# Fitting a nanobody to a helix and a tail on a Toprim domain protein

How does a binder grip a surface where greasy side chains sit among charged ones? Covering leucine or phenylalanine is usually favorable, but stripping water from a nearby lysine or glutamate has a cost unless a polar partner takes its place. The site here, on a Toprim domain-containing protein from a Candidatus Aenigmatarchaeota archaeon, poses this problem across an N-terminal helix and a C-terminal tail.

Target sequence: MDKEMEAFLELKNLVEKMNVEISCVLVEGRKDKEALQKIGYKGKIVYANELRKAKGKIVILTDFDEEGKEIAKRIIRILGERNVDMFFRNEIGKILKSIGRNDIQAISNLCKKYEKFL

Starting nanobody (VHH): QVQLVETGGGSVQAGDSLTLSCAASERGVSIFKMGWYRQVPGKEREPVAALNLSTGKANYADSVEGRFTISRDNAKNTMYLRMSSLKPEDTAVYYCAAVTLRRRSWYYLYWGQGTQVTVSS

Structure prediction before any mutation:
């Protein structure tokens, strides 16, 4: 069974839903932004240190390690729970965990391996 | 749904050619990409070739580019992988794969059962 290939396809499907359902994604850095663009996210991407630019329904995509989770908790307190969508963050975290990863950069690695074939 | 049946595998010598076939039967869904993957025991399945059925564009893994050709016969709903200049490292189980799109936002992946290709020195 090819868990990475399945994860890539699940991520593509999830991102297509994000393109329809959410307003903005918050990321930690430029490589994370590039990874999301590469997997097909077409909406607004804002850096976590520029929260004032985030509007509408927001998905927080800091890494899923302890530091990234703490950053996400702090952002939720600042923005208010009603403005943050936890569904997509949680689903992405599950998919990455299924292949032994906890970082957004893993998305870029999957794209390099599978994007021309799936 | 989708059923895929591979044929054409076998044992050949290095330098030989072999053509794999994948007959597709789908119901209630549309296939928009088809491809070939291969797996050596103990390793992950790896992509070999893919064909976008709406554009006709083919993509190949670097290890097979120039030696393998993917094609499709629309009348028979059958995809082919023509493999030439075969090398021992091409030895693997080859799987046909199809990607469908349901309700625009959903990609589903279907697999055949695989066909063995063995290339001897």
């Amino acid at each position: 069974m090819d868990k990475e290939m399945e994860a890539f396809l699940e991520l593509k499907n999830l991102v297509e839903k994000m393109n329809v359902e959410i307003s903005c994604v918050l990321v930690e850095g430029r490589k994370d932004k590039e990874a999301l663009q590469k997997i097909g996210y077409k909406g607004k991407i804002v850096y976590a240190n520029e929260l004032r630019k985030a509007k509408g329904k927001i998905v927080i995509l800091t890494d899923f390690d302890e530091e990234g989770k703490e950053i996400a908790k702090r952002i939720i307190r600042i923005l208010g729970e009603r403005n943050v969508d936890m569904f997509f963050r949680n689903e992405i975290g599950k998919i990455l965990k299924s292949i032994g990863r906890n970082d957004i950069q893993a998305i870029s690695n999957l794209c390099k391996k599978y994007e021309k074939f799936l | 749904q989708v059923q895929l049946v591979e044929t054409g595998g076998g044992s050949v010598q290095a330098g030989d050619s072999l053509t794999l076939s994948c007959a597709a039967s789908e119901r209630g869904v549309s296939i928009f990409k088809m491809g070939w993957y291969r797996q050596v025991p103990g390793k992950e399945r790896e992509p070999v070739a893919a064909l976008n059925l709406s554009t006709g564009k083919a993509n190949y893994a670097d290890s097979v580019e120039g030696r393998f050709t993917i094609s499709r016969d629309n009348a028979k709903n059958t995809m082919y992988l023509r493999m030439s200049s075969l090398k021992p490292e091409d030895t693997a189980v080859y799987y046909c794969a199809a990607v469908t799109l349901r309700r625009r936002s959903w990609y589903y992946l279907y697999w055949g059962q695989g066909t063995q290709v063995t290339v001897s020195s």

All structures and binding effects here are computed, not measured, and reflect how a structure prediction model rates each interface. Residues are numbered sequentially along each chain, not by an antibody scheme. Each variant is built on, and compared with, the best design so far, called the reference.

## The CDR2 and CDR3 loops

The first variant combines A50W in the nanobody's CDR2 with Y107G in its CDR3, and predicted affinity is lower. One loop gains a large ring while the other loses one and becomes more flexible. Neither this variant nor the starting design can be placed reliably on the target, so contacts cannot explain the drop.

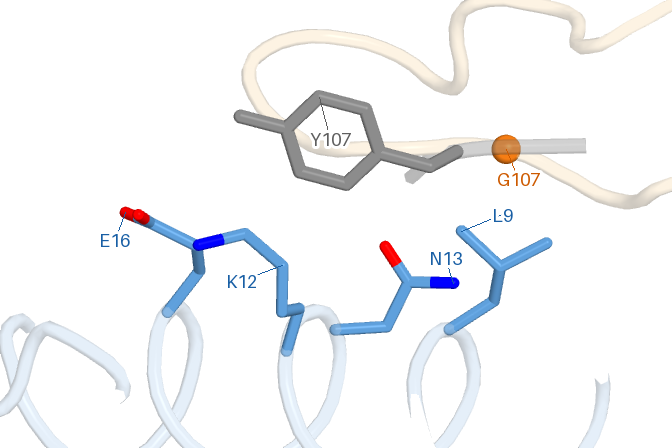
Y107G with target L9, K12, N13 and E16, showing the old side chain in gray, the new one in orange and target residues in blue. These views use one predicted model apiece and draw its polar contacts as dashes; the text follows the consensus of the predictions, so the two can differ.

A50G with the CDR3 mutation L109F also underperforms in silico. This time position 50 loses its methyl group, and a branched leucine becomes aromatic. The binding geometry is still uncertain, leaving no way to say which change matters.

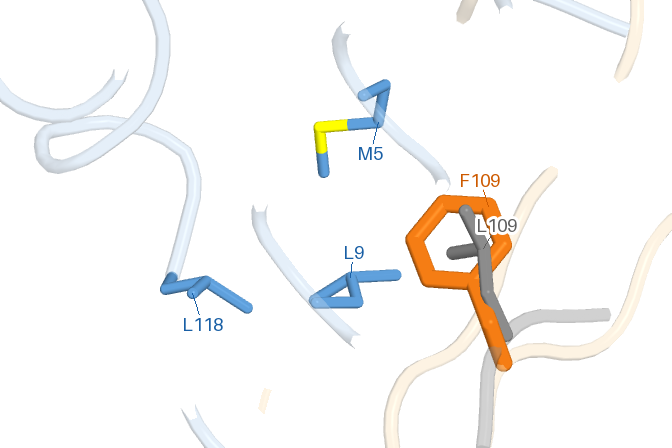
L109F with target M5, L9 and L118.

S105N, alone in CDR3, leaves computed binding about the same. The model does settle on a placement for this variant, but the new amide only grazes target N13 and E16. The starting design remains the reference.

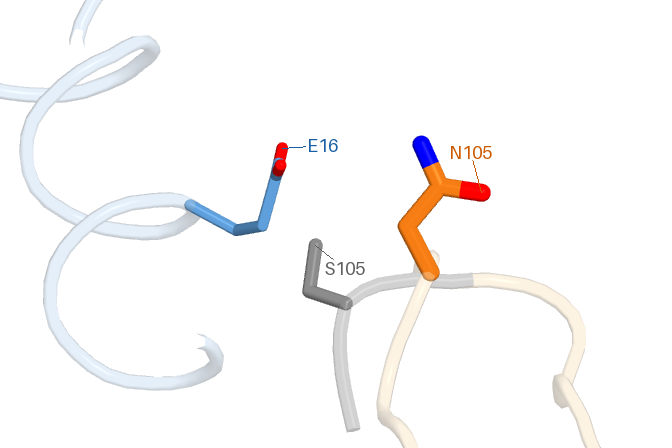
S105N with target E16.

With V99I and L109Y, both in CDR3, computed binding goes down. Each adds bulk, and the tyrosine brings a hydroxyl as well, but there is no dependable complex in which to judge their fit.

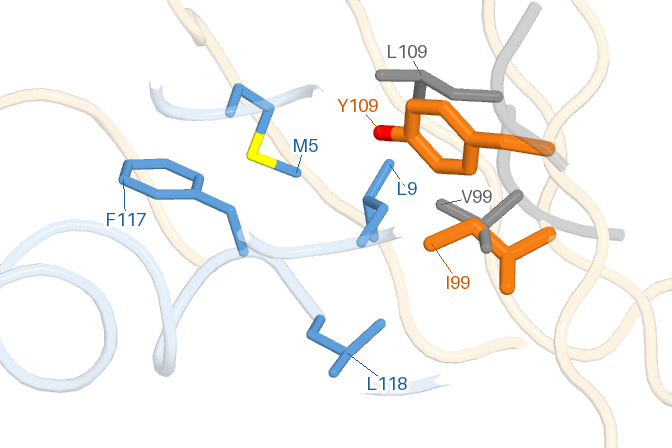
L109Y and V99I with target M5, L9, F117 and L118.

Pairing Y107F with L109Y is predicted to diminish binding. CDR3 gives up a hydroxyl at one position and gains a phenol ring at another. Its placement stays unresolved, as does the reason for the loss.

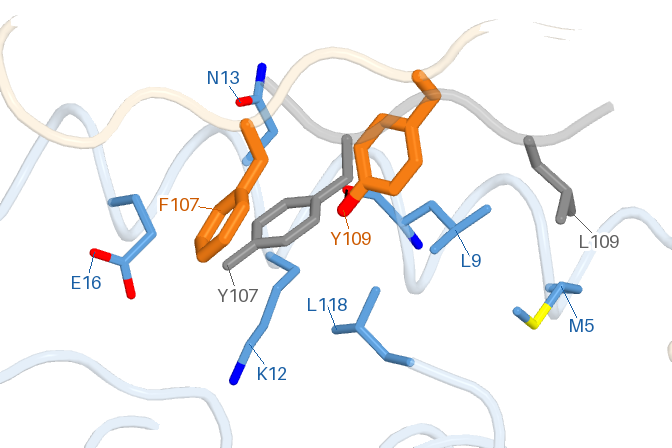
Y107F and L109Y with target M5, L9, K12, N13, E16 and L118.

## Position 33 in CDR1 and the neighboring loops

K33Y in CDR1, together with V99Y, gives a lower predicted affinity. The pair removes a positive charge and installs two large rings, without producing a trustworthy binding mode to interpret.

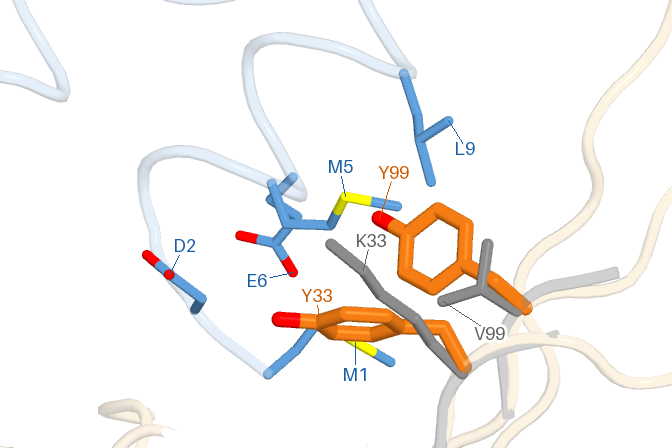
K33Y and V99Y with target M1, D2, M5, E6 and L9, with the old binder laid onto the new pose.

The combination of N59P in CDR2 with Y107F and L109Y underperforms in silico. Proline restricts the backbone and cannot offer asparagine's hydrogen bonds. However, the docking is again uncertain, and the other two mutations already fare poorly without it, so the proline cannot be singled out.

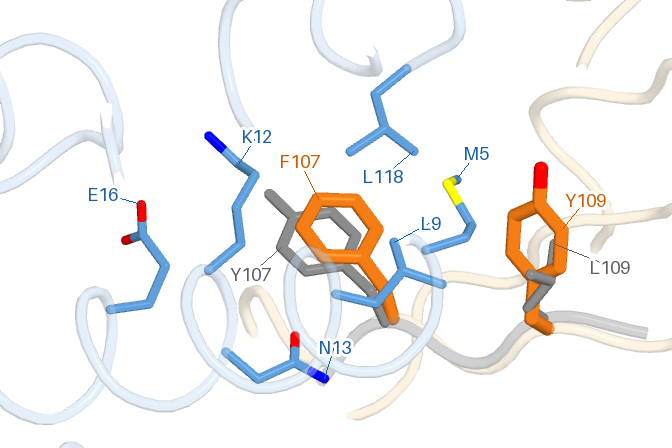
Y107F and L109Y with target M5, L9, K12, N13, E16 and L118.

Computed binding also goes down with K33D and S105N. Since S105N alone makes little difference, suspicion falls on the charge reversal at position 33, although no reliable complex shows what the aspartate would face.

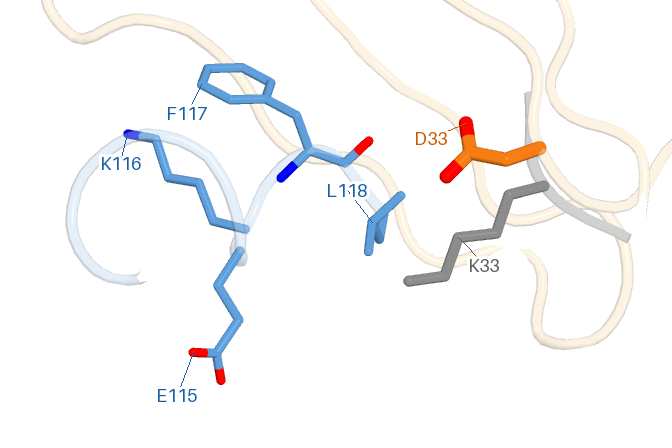
K33D with target E115, K116, F117 and L118.

K33V, S54D and W106L, one in each CDR, are predicted to boost binding greatly. Unlike the starting design, this variant has a well-defined place on the target. Its V33 rests against L118 at the tip of the target's tail, its L106 lies against N13 on the target's helix, and its D54 makes no lasting contact.

Valine plausibly suits a leucine partner because it is compact and nonpolar, unlike the lysine, aspartate and tyrosine seen at this position so far. Still, the three mutations arrive together, and none can claim the gain alone. All are carried into the new reference.

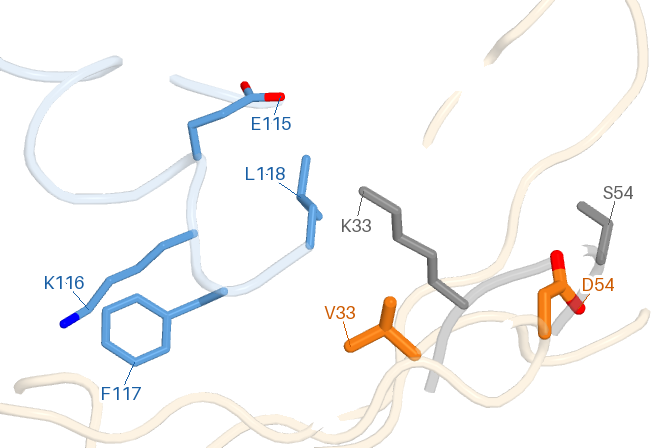
K33V and S54D with target E115, K116, F117 and L118.

## CDR3 along the helix, position 50 at the tail

With A50I and L106H, predicted affinity is far lower. In the reference, A50 sits against target F117 and L106 against target N13, whereas the variant no longer docks convincingly. Isoleucine may crowd a space that fits a methyl group, or the more polar histidine may be a poor substitute for leucine on the helix.

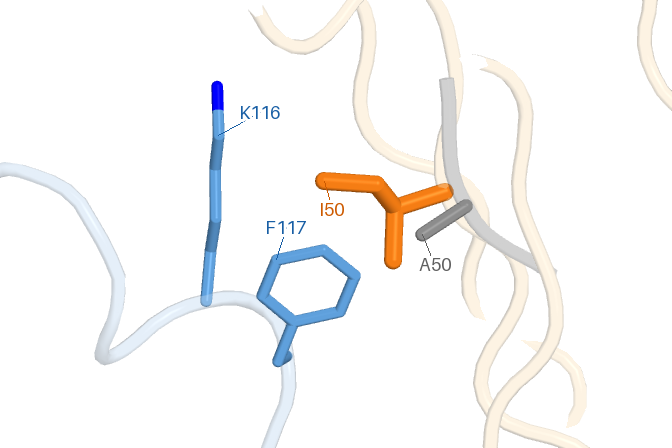
A50I with target K116 and F117.

The CDR3 mutation L101K leaves predicted affinity essentially unchanged. Neither leucine nor lysine keeps a contact with the target, which fits a position outside the interface. The reference keeps its leucine.

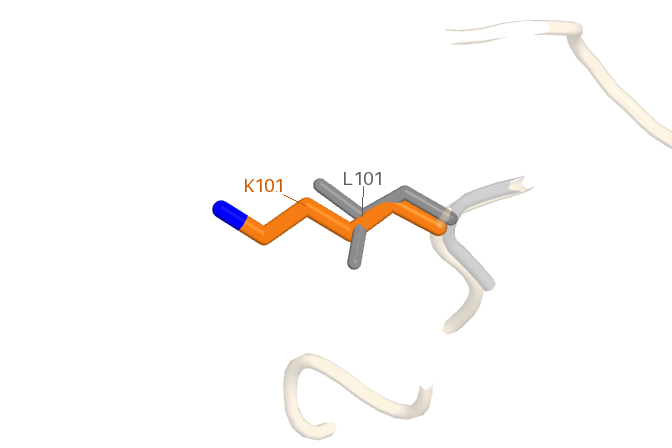
L101K, with no target residue close enough to be drawn.

R102D with L109I outperforms the reference in silico. Position 102 in CDR3 flips from positive to negative without engaging the target in either form, while I109 leans on target L9 just as the leucine does. In the nanobody's framework, Y37 loses its packing with target D2, and R45 its packing with target M1.

These contacts do not explain the gain. Isoleucine's branching may fit the helix better, or the aspartate may ease repulsion in a run of three CDR3 arginines. Both mutations are carried forward.

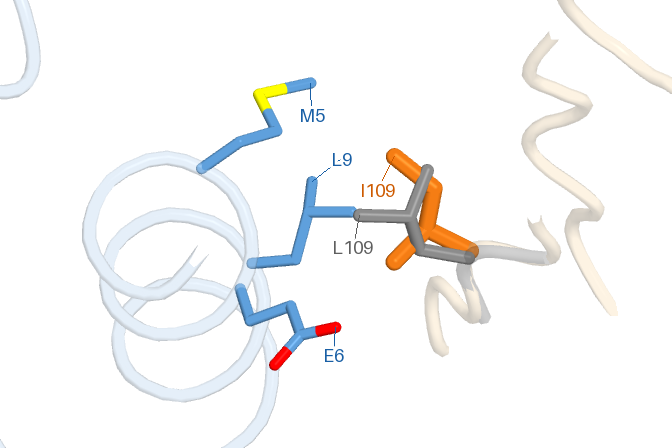
L109I with target M5, E6 and L9.

Together, A50S, L106I and I109V are predicted to diminish binding. S50 stays against target F117 and adds a hydrogen bond to its backbone, I106 still meets target N13, and V109 touches target E6 as well as L9. The binder's Y107 also gains packing against target N13.

Added contacts evidently do not guarantee a better prediction. Burying a serine hydroxyl may cost more than its hydrogen bond returns, or the reshaped aliphatic side chains may fit less snugly, but this variant cannot separate those possibilities.

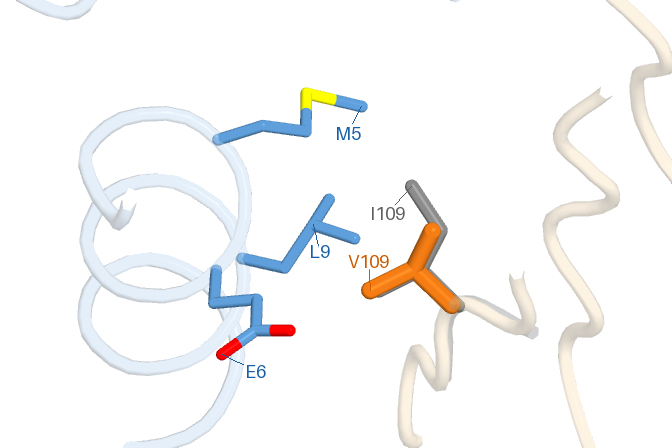
I109V with target M5, E6 and L9.

L101K comes up again, now on the reference carrying D102 and I109, and computed binding goes up. There is still no steady target contact at position 101, before or after, so the interface offers no direct explanation. One possibility is that lysine is more comfortable beside the new aspartate than beside the old arginine. K101 joins the reference, a reminder that a mutation's effect can depend on its background.

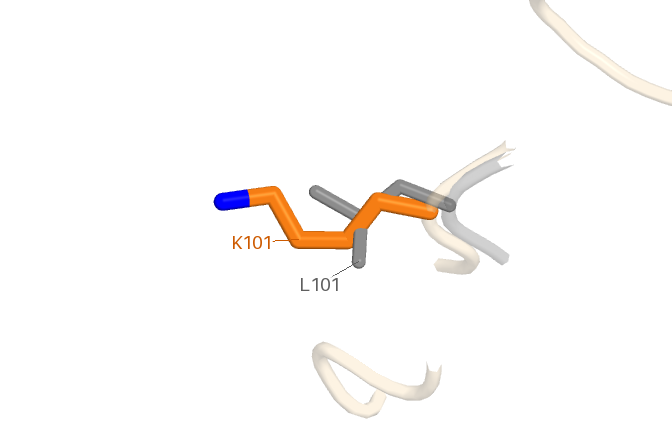
L101K, with no target residue near enough to appear.

## Around target L118 and the adjoining helix

V33F, on its own, sends computed binding sharply down. Phenylalanine still meets target L118, as valine does, but contacts shift elsewhere. The binder's L106 trades target E16 for K17, and its Y107 picks up target N13. Meanwhile, framework Y37 loses its packing with target M5, and framework W111 with target D2.

Here the loss belongs to a single mutation. The likely reading is that the ring is too large for this spot and nudges the whole nanobody out of register. Being hydrophobic is not enough at position 33.

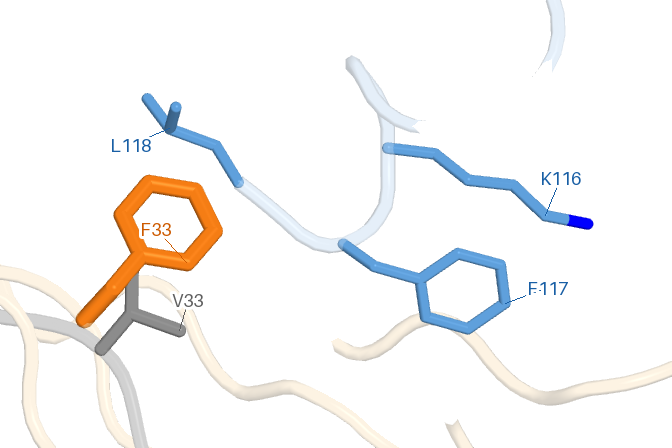
V33F with target K116, F117 and L118.

Predicted affinity is higher with F32Y in CDR1 and L106F in CDR3. Where F32 only brushes target L118, Y32 settles against it. F106 keeps leucine's contacts with target N13 and E16 and extends to K17, while the binder's V99 gains a contact with target L9.

A flat ring can lie across the carbon-rich stems of glutamate and lysine while leaving their charged tips in water, which may be why phenylalanine suits this polar stretch of helix. Either mutation could be responsible for the gain, and both enter the reference.

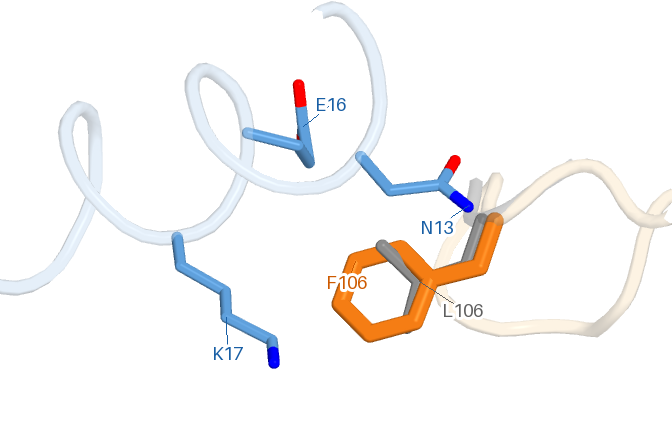
L106F with target N13, E16 and K17.

A variant with V33I, A50F and the CDR2 mutation N52H underperforms by a wide margin in silico. Locally, little seems different: I33 contacts target L118, F50 contacts target F117, and H52 skims target L118, all like their predecessors. Elsewhere, the binder's Y32 loses its hold on target L118, and framework D62 loses its salt bridge to target K116.

An unfavorable approach between framework E44 and target E4 also disappears, evidently without making up the difference. The extra bulk probably pushes the nanobody away from its fit along the tail.

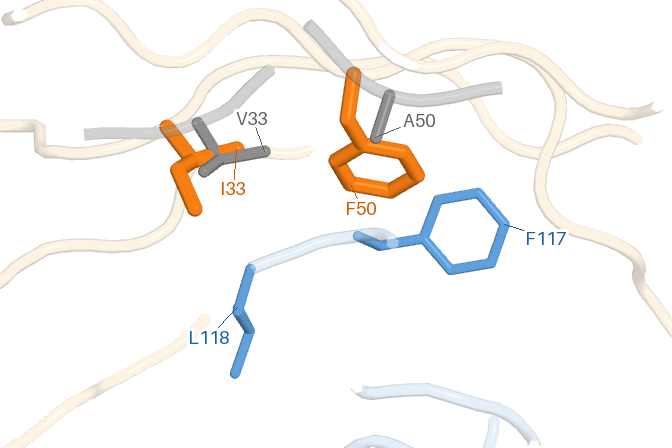
V33I and A50F with target F117 and L118.

V99L with the reversion F106L is predicted to diminish binding severely. V99 bridges target L9 and L118, linking helix and tail, but L99 reaches only L9. Back at leucine, position 106 keeps target N13 and gives up E16 and K17, and the binder's Y32 no longer packs against target L118. The loss plausibly reflects poorer coverage of both parts of the site.

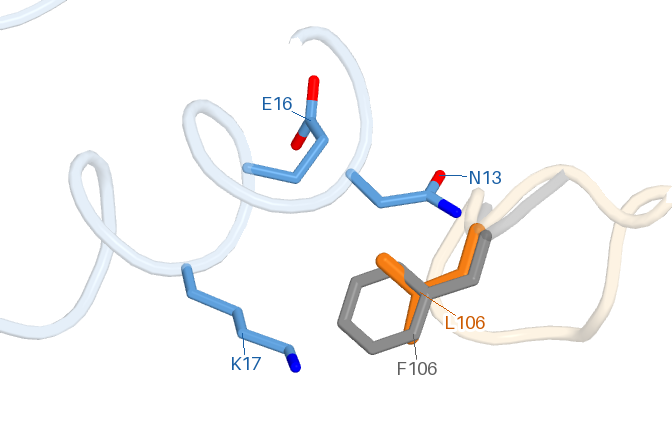
F106L with target N13, E16 and K17.

With V99M and R104Y in CDR3, predicted affinity is much lower. Methionine keeps target L118 but exchanges L9 for M5. R104 has only a glancing contact with target E16, and Y104 has no steady partner. The binder's Y32 and Y107 both lose their packing with target L118, suggesting that a longer side chain at 99 disturbs this cluster, though R104Y may contribute.

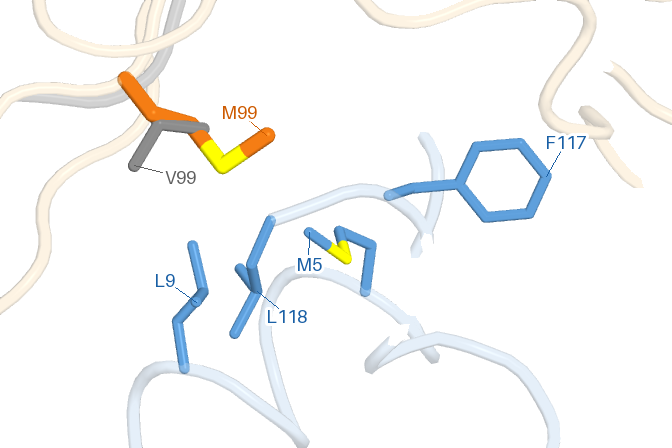
V99M with target M5, L9, F117 and L118.

## The whole interface

The best design overall is the reference that emerges from F32Y and L106F. Relative to the start, it carries F32Y, K33V, S54D, L101K, R102D, W106F and L109I. Its predicted affinity is far higher, and its interface is modelled with confidence.

Final sequence: QVQLVETGGGSVQAGDSLTLSCAASERGVSIYVMGWYRQVPGKEREPVAALNLDTGKANYADSVEGRFTISRDNAKNTMYLRMSSLKPEDTAVYYCAAVTKDRRSFYYIYWGQGTQVTVSS

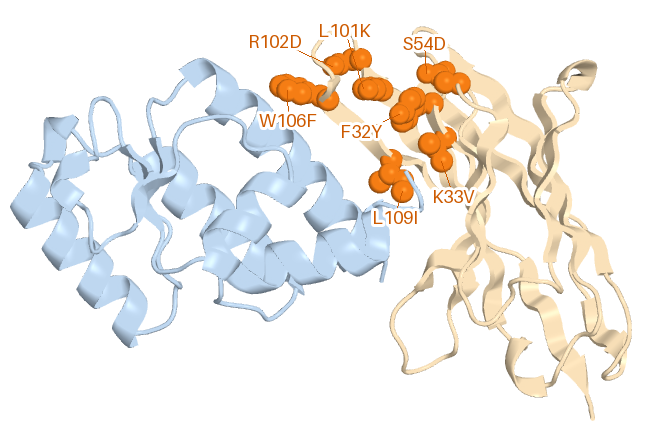
The final complex, with the target in pale blue, the binder in pale orange and side chains that differ from the start as orange spheres.

At the target's tail, the predictions favor compact nonpolar side chains flanked by aromatic ones. The binder's V33, V99, Y32 and Y107 gather around target L118, its A50 meets target F117, and framework P47 lies against target Y114 and F117. Polar groups handle target K116: the binder's N59 hydrogen bonds to that residue's backbone, its Y60 offers a backbone hydrogen bond, and its D62 forms a salt bridge.

Along the helix, the favored design places branched aliphatic residues, V99 and I109, on target L9, and rings on the more polar surface beyond. Its F106 spans target N13, E16 and K17, while its Y107 covers target L9 and K12 and uses its own backbone to hydrogen bond with target N13. The framework holds the target's N-terminal end, with Y37 on target M5, R45 in a salt bridge with target D2, and W111 resting on D2 and hydrogen bonding to target E6. These framework roles come from the modelled structure and are untested by mutation.

Above all, the predictions argue against extra bulk near the tail. The evidence is clearest for phenylalanine at 33, and every variant that enlarges 50 or 99 also loses, though always alongside other mutations. What they favor is valine at 33 and 99, alanine at 50, isoleucine at 109 and aromatic rings at 32, 106 and 107, with new charges kept outside the packed surface.